Biochemist: The starting design is an antibody Fv against a bacterial DUF5659 domain-containing protein.

Target: MQAENSDYDNGYFTSSELSLCAALITLGFPLYSLDKTNPQKAVFVFKYTPDLDKTIEEFWSKQLRIEPISFFEAQRFVKSRIYGG

Starting Fv: VH: EVQLQESGPSLVKPSQTLSLTCSVTGDSNTYSQSSWIRKFPGNKLEYMGYITYSGSTYYHPSLKSRISITRDTSKNQYYLQLNSVTTEDTATYYCARGYGQYWGQGTSVTVSS VL: DIVLTQSPATLSVTPGDSVSLSCRASQSVDLNLHWYQQKSHESPRLLIKYAMLRQSGIPSRFSGSGSGTDFTLSINSVETEDFGMYFCQQNFLDPVTFGGGTKLEIK

Predicted structure:
Amino acid sequence: MQAENSDYDNGYFTSSELSLCAALITLGFPLYSLDKTNPQKAVFVFKYTPDLDKTIEEFWSKQLRIEPISFFEAQRFVKSRIYGG
Amino acid sequence: EVQLQESGPSLVKPSQTLSLTCSVTGDSNTYSQSSWIRKFPGNKLEYMGYITYSGSTYYHPSLKSRISITRDTSKNQYYLQLNSVTTEDTATYYCARGYGQYWGQGTSVTVSS
Amino acid sequence: DIVLTQSPATLSVTPGDSVSLSCRASQSVDLNLHWYQQKSHESPRLLIKYAMLRQSGIPSRFSGSGSGTDFTLSINSVETEDFGMYFCQQNFLDPVTFGGGTKLEIK
Repeated sequence: MQAENSDYDNGYFTSSELSLCAALITLGFPLYSLDKTNPQKAVFVFKYTPDLDKTIEEFWSKQLRIEPISFFEAQRFVKSRIYGG
Repeated sequence: EVQLQESGPSLVKPSQTLSLTCSVTGDSNTYSQSSWIRKFPGNKLEYMGYITYSGSTYYHPSLKSRISITRDTSKNQYYLQLNSVTTEDTATYYCARGYGQYWGQGTSVTVSS
Repeated sequence: DIVLTQSPATLSVTPGDSVSLSCRASQSVDLNLHWYQQKSHESPRLLIKYAMLRQSGIPSRFSGSGSGTDFTLSINSVETEDFGMYFCQQNFLDPVTFGGGTKLEIK
């Protein structure tokens, strides 16, 4: 499942998993681009760092702590970038 | 909740090494870079560099020959060393984490003979 | 290096006015443009990240817009606590850089 929606590629981490992308954005990880080449599956491209790896591990193990209103606003931001325009 | 505090000398002589400590307290399970930023007289900000959770570093190219950022995770502390300082290094120095979410109070450093 | 040019350098307003601060990048930074406020004797405070996403705890009178090279921070109905310096910052490419700042001051 994680491999289908997420990948590591030469200094970048890519993901179409909206909740994970929103968590990374809430925490301020640099967003390199949004790839909409496939109109049915937008892909967020993050700059890779070792800190990103640890955060992703915590997200999936349900150990990540983030402020809930910020997370909801990040989810709205993510959806607006996907479906806008 | 997360708090950062810079400490170190307020006065350093030219050609000496500036050494600063950033102490981190408070609850955080967020992994992010620990960075140093300085503000010159005249309100200009310079991002000096960072150290990651894994210990990898990045330094601004103009500082690369004289800067070192290190850490001691057991003390929850991060360090800045800037060698061979000149009066142009007079600034307020900040440590920061969380991609700009958390900043220390800043420490004023004057380089003067 | 990516140069961020902020204008105006100084903006004098009366509380209650609405204002816009500009940041122009020398090349595209996509959405990786962030806004900070710094009041006298305080540390910088993150206001807006990714051009438009308000940071937790920031009043709704602050908003951001733009992408690519042209970015705007808007403050609707300026309050007395809003006076101070405003900086934009990009982290799209290393080195991370800041704009020269806009001073928001009381008229």

How does it sit?

Structural biologist: Both chains converge on the target's Gly28–Leu31 loop, with the heavy chain extending to the helix bearing Asp51 and the light chain to Tyr32 and the helix bearing Phe77. H: and L: mark antibody residues, numbered sequentially along each chain; unprefixed residues are the target's. All structures and binding effects here are model predictions, and experiments might disagree.

Biochemist: H:Gly98, in CDR-H3, only grazes Leu27. Suppose someone swaps in H:G98Q. Is that a predicted upgrade?

Structural biologist: Yes, an upgrade, and it becomes the running best. Glutamine rests against Leu27, probably filling space that glycine leaves empty. Elsewhere, H:Thr52 meets Pro50, while L:Asp94 loses its salt bridge to Lys47.

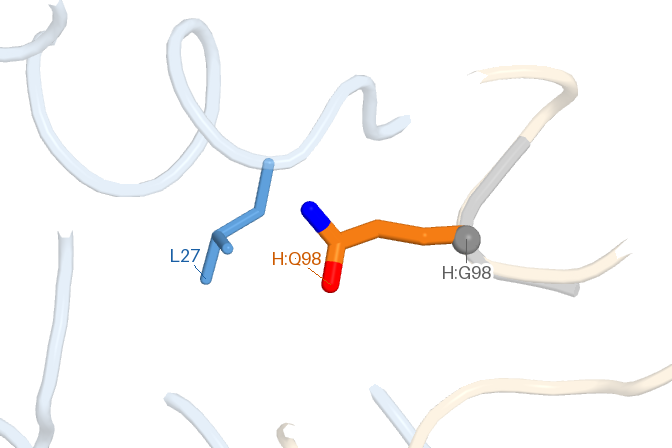
H:G98Q beside Leu27, with the old side chain gray, the new one orange and target residues blue. These views use one predicted model apiece and draw its polar contacts as dashes; the description keeps to bonds found in a majority of the models.

Biochemist: L:Asn32, in CDR-L1, lies against Leu31 and hydrogen-bonds to its backbone. What is L:N32S expected to do?

Structural biologist: It impairs predicted binding. Serine keeps the hydrogen bond but loses the packing, and L:Asn91 comes off Pro30. Serine seems too short to do both of asparagine's jobs.

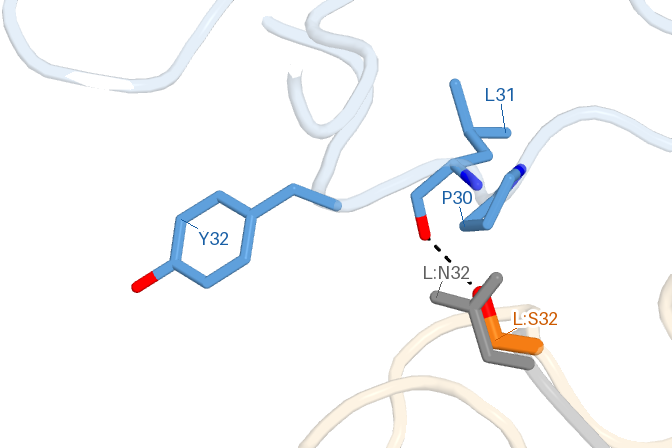
L:N32S with Pro30, Leu31 and Tyr32.

Biochemist: L:Phe92, in CDR-L3, leans on Tyr32, and its backbone bonds to Lys47. Would L:F92V hurt the modelled grip?

Structural biologist: No, it improves it, so we carry it forward. Valine still touches Tyr32. The backbone bond goes, but the L:Asp94 salt bridge returns and L:Tyr50 gains a bond to the Gly28 backbone. A compact side chain may let its neighbors settle better.

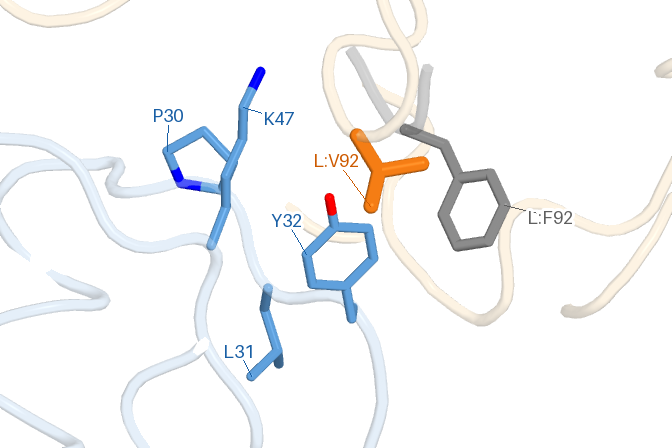
L:F92V with Pro30, Leu31, Tyr32 and Lys47.

Biochemist: L:Asn32 holds Leu31, and L:Val92 touches Tyr32. Does L:N32L/L:V92K bring stronger predicted binding than the running best?

Structural biologist: No, it is far weaker, and the model cannot place the antibody reliably. Leucine has no side-chain hydrogen-bonding group, and lysine brings positive charge near Lys47. Either could be responsible.

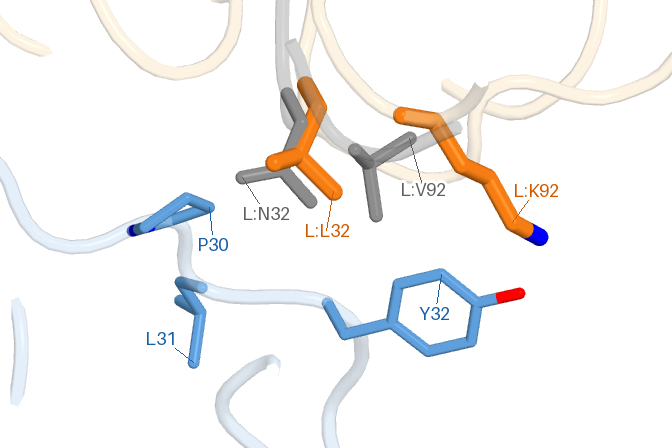
L:N32L/L:V92K with Pro30, Leu31 and Tyr32.

Biochemist: H:Ser28, in CDR-H1, has no lasting contact. H:Tyr99, in CDR-H3, covers Gly28, Phe29 and Pro30 and bonds to Asp51. Would H:S28G/H:Y99P be an upgrade?

Structural biologist: No, a large predicted downgrade, with no trustworthy bound arrangement. Proline removes the aromatic ring and constrains the backbone, making it my suspect, though glycine could also loosen CDR-H1.

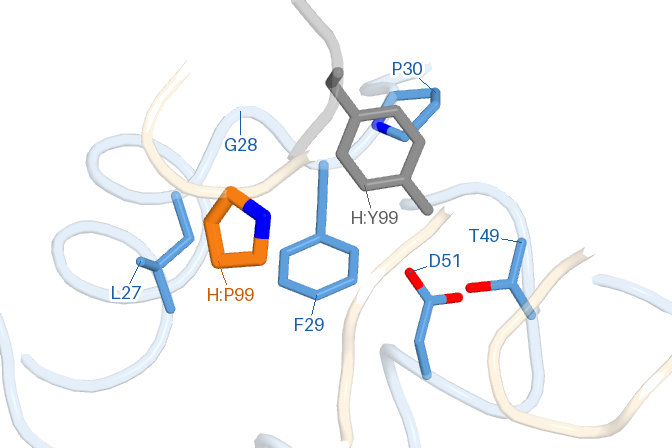
H:Y99P laid onto the earlier design's pose, with Gly28, Phe29, Pro30 and Asp51.

Biochemist: H:Tyr31, in CDR-H1, lies along Lys54 and Glu58 and bonds to the latter. What does H:Y31N/L:N32M do, given that it also replaces the asparagine holding Leu31?

Structural biologist: It severely impairs modelled binding. H:Asn31 touches Lys54 and bonds to Thr55 and Glu58, but loses the packing against Glu58. L:Met32 touches Leu31 without bonding to its backbone. Both losses plausibly matter, and this variant cannot separate them.

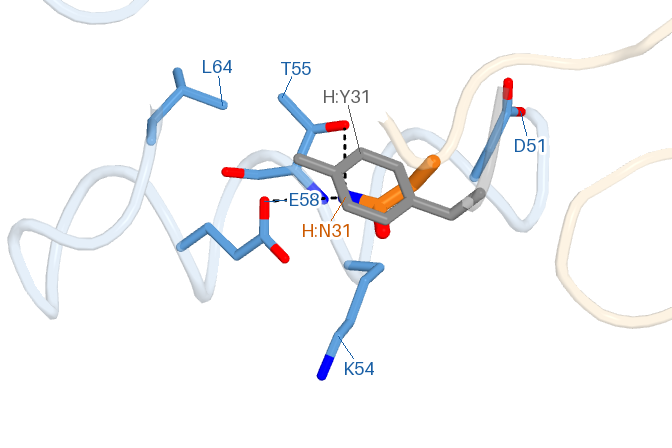
H:Y31N with Asp51, Lys54, Thr55 and Glu58.

Biochemist: With H:Tyr99 across the central loop and L:Val92 against Tyr32, would H:Y99V/L:V92F hurt the grip?

Structural biologist: Yes, the predicted grip weakens greatly. H:Val99 reaches only Gly28, and H:Gln33 loses its backbone bond to Asp51. L:Phe92 resumes its earlier contacts. Phenylalanine is already the less favored choice there, but valine's short reach at H:99 probably adds to the cost.

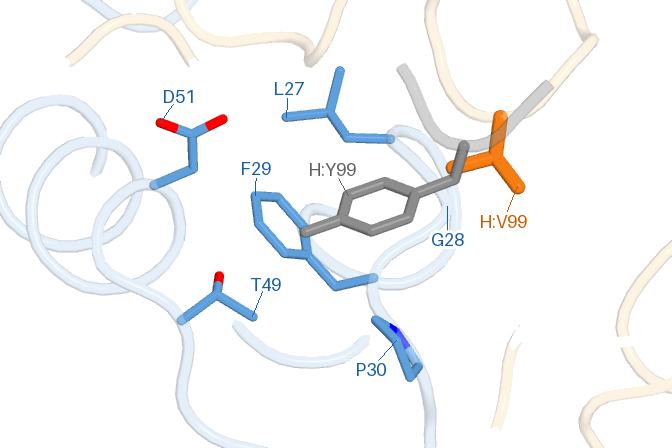
H:Y99V with Gly28, Phe29, Pro30 and Asp51.

Biochemist: L:Asn91, in CDR-L3, sits against Pro30. Does L:N91T strengthen predicted binding?

Structural biologist: No, it weakens sharply, and no dependable complex emerges. Threonine branches close to the backbone and may fit poorly beside Pro30, but the modest original contact doesn't explain so large an effect.

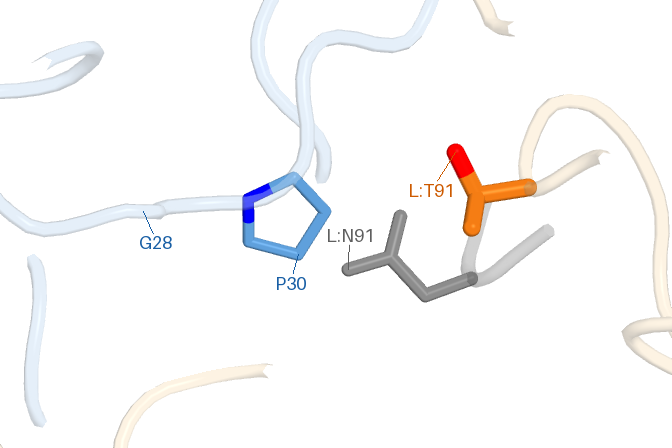
L:N91T with Gly28 and Pro30.

Biochemist: L:Tyr50, in CDR-L2, touches Ile25, Gly28, Leu31 and Phe77 and bonds to the Gly28 and Phe29 backbone. Suppose it changes along with the asparagine at Leu31, as L:N32W/L:Y50R. An upgrade?

Structural biologist: No, a steep computed downgrade, leaving the antibody's placement uncertain. Arginine would put charge on a largely hydrophobic patch, and tryptophan might crowd Leu31. I can't apportion the damage.

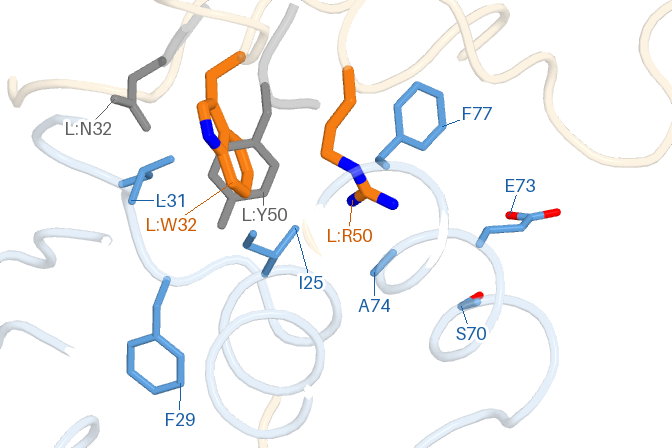
L:N32W/L:Y50R with Ile25, Phe29, Leu31 and Phe77.

Biochemist: L:Leu31, in CDR-L1, touches Arg81, while L:Leu53, in CDR-L2, covers Glu73, Ala74 and Phe77. Explain what L:L31I/L:L53G does.

Structural biologist: It impairs predicted binding greatly. Isoleucine keeps Arg81 and adds the target's Leu31, but glycine holds nothing steadily. The antibody shifts, and heavy-chain contacts rearrange. Uncovering the Phe77 helix is the likelier cause, though neither change appears alone.

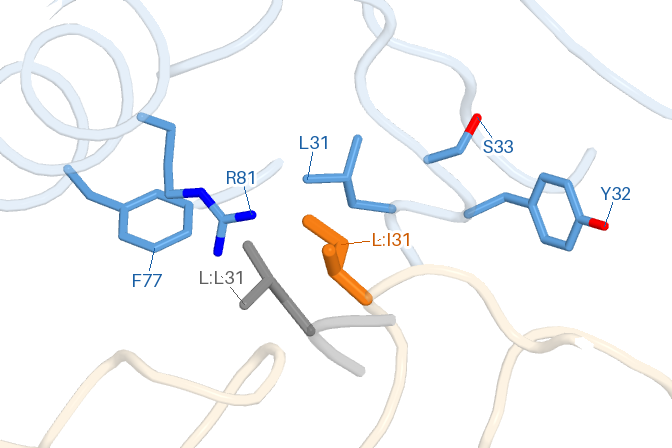
L:L31I with Leu31, Phe77 and Arg81.

Biochemist: H:Ser32, in CDR-H1, just brushes Asp51, and L:Leu93, in CDR-L3, hardly reaches Tyr32. Would H:S32M/L:L93M hurt the grip?

Structural biologist: No, the computed grip improves, and both changes join the running best. H:Met32 reaches Phe29, while L:Met93 stays marginal. H:Tyr31 gains contact with Asp51, H:Tyr53 with Pro50, and H:Tyr99 bonds to Thr49. A flexible hydrophobic side chain against Phe29 is an appealing explanation, but the credit belongs to the pair.

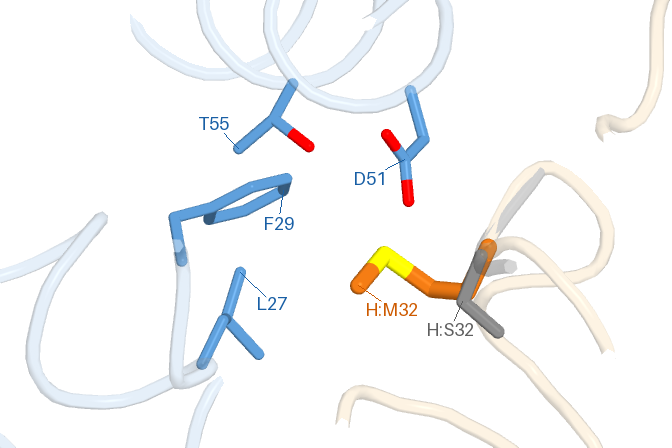
H:S32M with Leu27, Phe29, Asp51 and Thr55.

Biochemist: L:Lys49, a framework residue, bonds to the backbone of Ile25 and Thr26. Does L:K49I give stronger binding?

Structural biologist: No, predicted binding falls a long way. Isoleucine only skims Ile25, and the bonds from H:Gln101 to Leu27 and L:Tyr50 to Gly28 also vanish. Lysine's amine probably caps exposed carbonyls at the helix end, which a hydrocarbon cannot do.

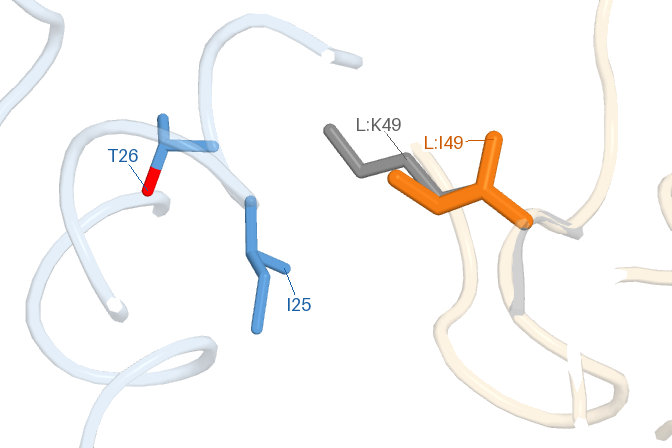
L:K49I with Ile25 and Thr26.

Biochemist: H:Thr52, in CDR-H2, touches Pro50, and L:Asp30, in CDR-L1, touches Ser33. Would swapping in H:T52S/L:D30L be an upgrade?

Structural biologist: No, a predicted downgrade. Both replacements keep those contacts, yet H:Tyr53 comes off Pro50 and Asp51, and H:Tyr31 off Asp51. Threonine's methyl may help support those neighbors, although the leucine could also contribute.

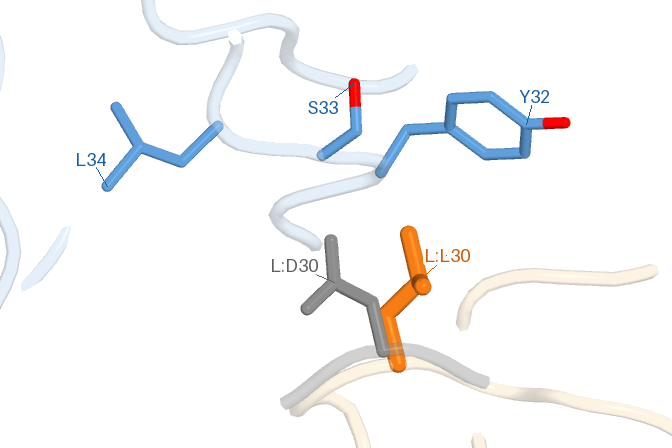
L:D30L with Tyr32, Ser33 and Leu34.

Biochemist: Back to L:Val92, against Tyr32. What does L:V92Y do?

Structural biologist: It impairs modelled binding. Tyrosine touches Tyr32 and makes the backbone bond to Lys47, as phenylalanine does, while the L:Asp94 salt bridge disappears. Both aromatics trail valine, suggesting that their bulk disturbs neighboring contacts.

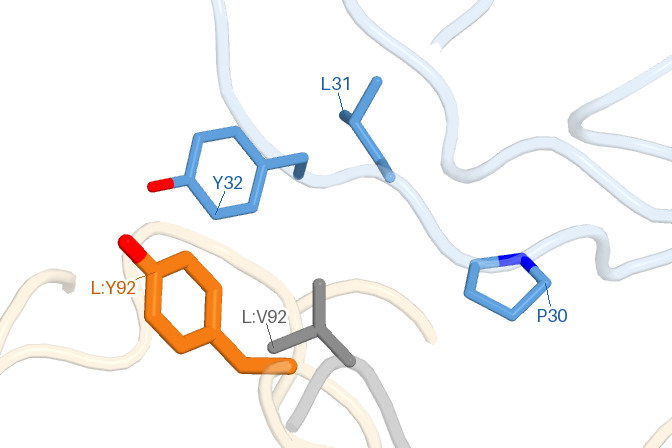
L:V92Y with Pro30, Leu31 and Tyr32.

Biochemist: H:Tyr31 now spans Asp51, Lys54, Thr55 and Glu58, and H:Tyr99 links the central loop to Thr49 and Asp51. Would H:Y31L/H:Y99H hurt?

Structural biologist: Yes, it weakens the predicted grip. Leucine keeps only Lys54 and Glu58, histidine only Gly28 and Phe29, and neither retains tyrosine's hydrogen bonds. Lost reach at either position could explain it.

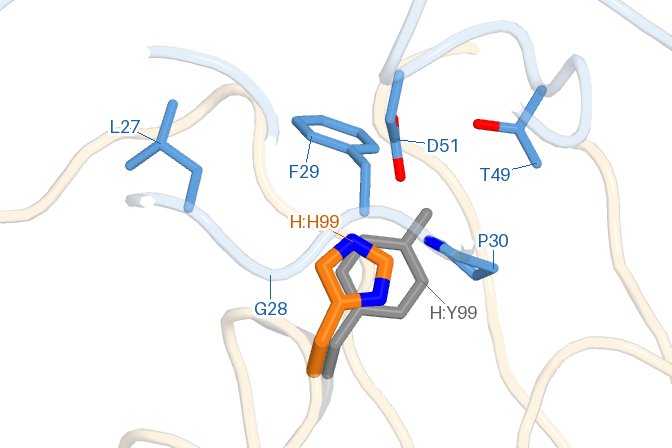
H:Y99H with Gly28, Phe29, Pro30, Thr49 and Asp51.

Biochemist: L:Leu31 rests against Arg81. Does L:L31N beat the running best?

Structural biologist: No, computed binding weakens. Asparagine keeps the contact and adds a hydrogen bond, and L:Asp30 gains a salt bridge to Arg81, so the contacts don't explain it. Perhaps these polar pairings fail to repay the cost of shedding water.

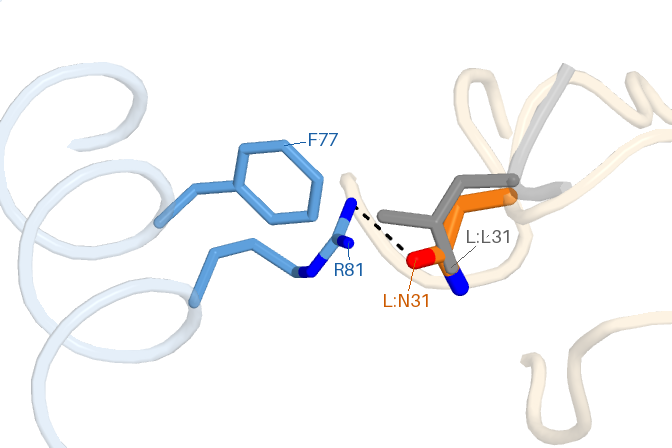
L:L31N with Phe77 and Arg81.

Biochemist: Suppose H:Tyr99, covering Gly28 through Pro30 and bonding to Thr49 and Asp51, changes alone, as H:Y99L. An upgrade?

Structural biologist: No, a large predicted downgrade. Leucine scarcely reaches Gly28, H:Met32 loses Phe29, and H:Thr52 and H:Tyr53 lose Pro50. Hydrophobicity alone seems insufficient: the flat ring and hydroxyl probably hold this region together, consistent with the proline, valine and histidine variants.

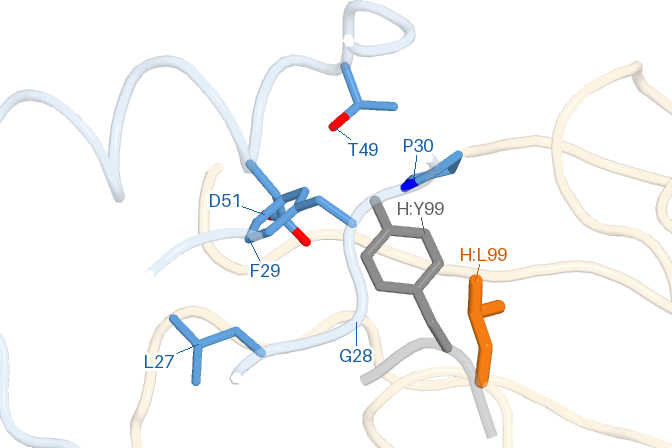
H:Y99L with Gly28, Phe29, Pro30, Thr49 and Asp51.

Biochemist: L:Tyr50 lies among Ile25, Gly28, Leu31 and Phe77, bonding to the loop backbone. What does L:Y50I do?

Structural biologist: It impairs predicted binding. Isoleucine retains Ile25 and Phe77 but loses Gly28, Leu31 and the backbone bonds. It apparently serves the hydrophobic patch while lacking tyrosine's reach into the loop.

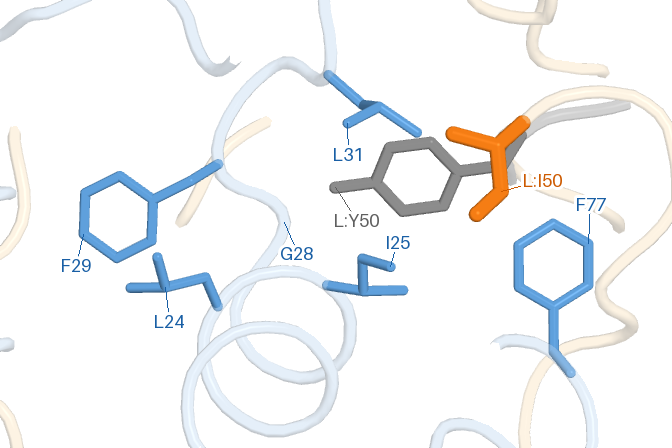
L:Y50I with Ile25, Gly28, Phe29, Leu31 and Phe77.

Biochemist: Which design comes out best overall?

Structural biologist: The one carrying H:S32M/H:G98Q/L:F92V/L:L93M. It is predicted to bind far better than the start, with a confidently modelled interface.

Final Fv: VH: EVQLQESGPSLVKPSQTLSLTCSVTGDSNTYMQSSWIRKFPGNKLEYMGYITYSGSTYYHPSLKSRISITRDTSKNQYYLQLNSVTTEDTATYYCARQYGQYWGQGTSVTVSS VL: DIVLTQSPATLSVTPGDSVSLSCRASQSVDLNLHWYQQKSHESPRLLIKYAMLRQSGIPSRFSGSGSGTDFTLSINSVETEDFGMYFCQQNVMDPVTFGGGTKLEIK

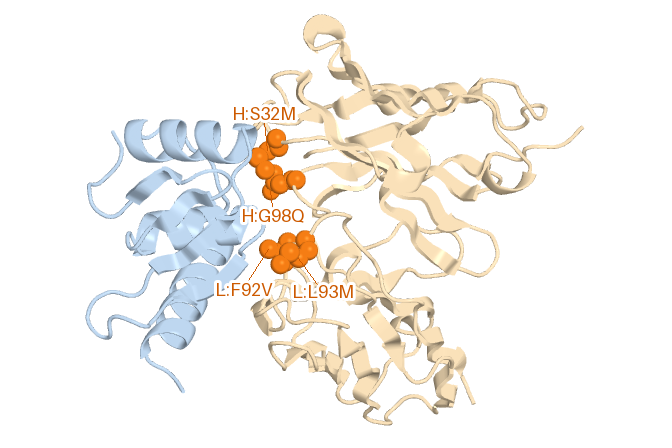
The whole final complex, target pale blue and binder pale orange, with side chains that differ from the start as orange spheres.

Biochemist: So what does this target want from a binder?

Structural biologist: The predictions favor tyrosines at H:99 and L:50, combining ring packing with hydrogen bonds around the Gly28–Leu31 loop. They favor polar partners for the target's backbone, namely L:Lys49 at Ile25 and Thr26 and L:Asn32 at Leu31, along with L:Asn91 against Pro30.

Around that core, they prefer glutamine to glycine at H:98, compact valine at L:92 and leucine at L:31. Evidence for H:Tyr31 along the Glu58 helix, L:Leu53 over Phe77 and H:Met32 against Phe29 comes only from paired changes, so it is less certain.

Avoid aliphatic replacements for the central tyrosines, a hydrophobic residue at L:49, serine at L:32, threonine at L:91 and aromatic bulk at L:92. Extra hydrogen bonds alone are no guarantee. The predicted gains come from filling loosely occupied space and trimming bulk while keeping the core intact.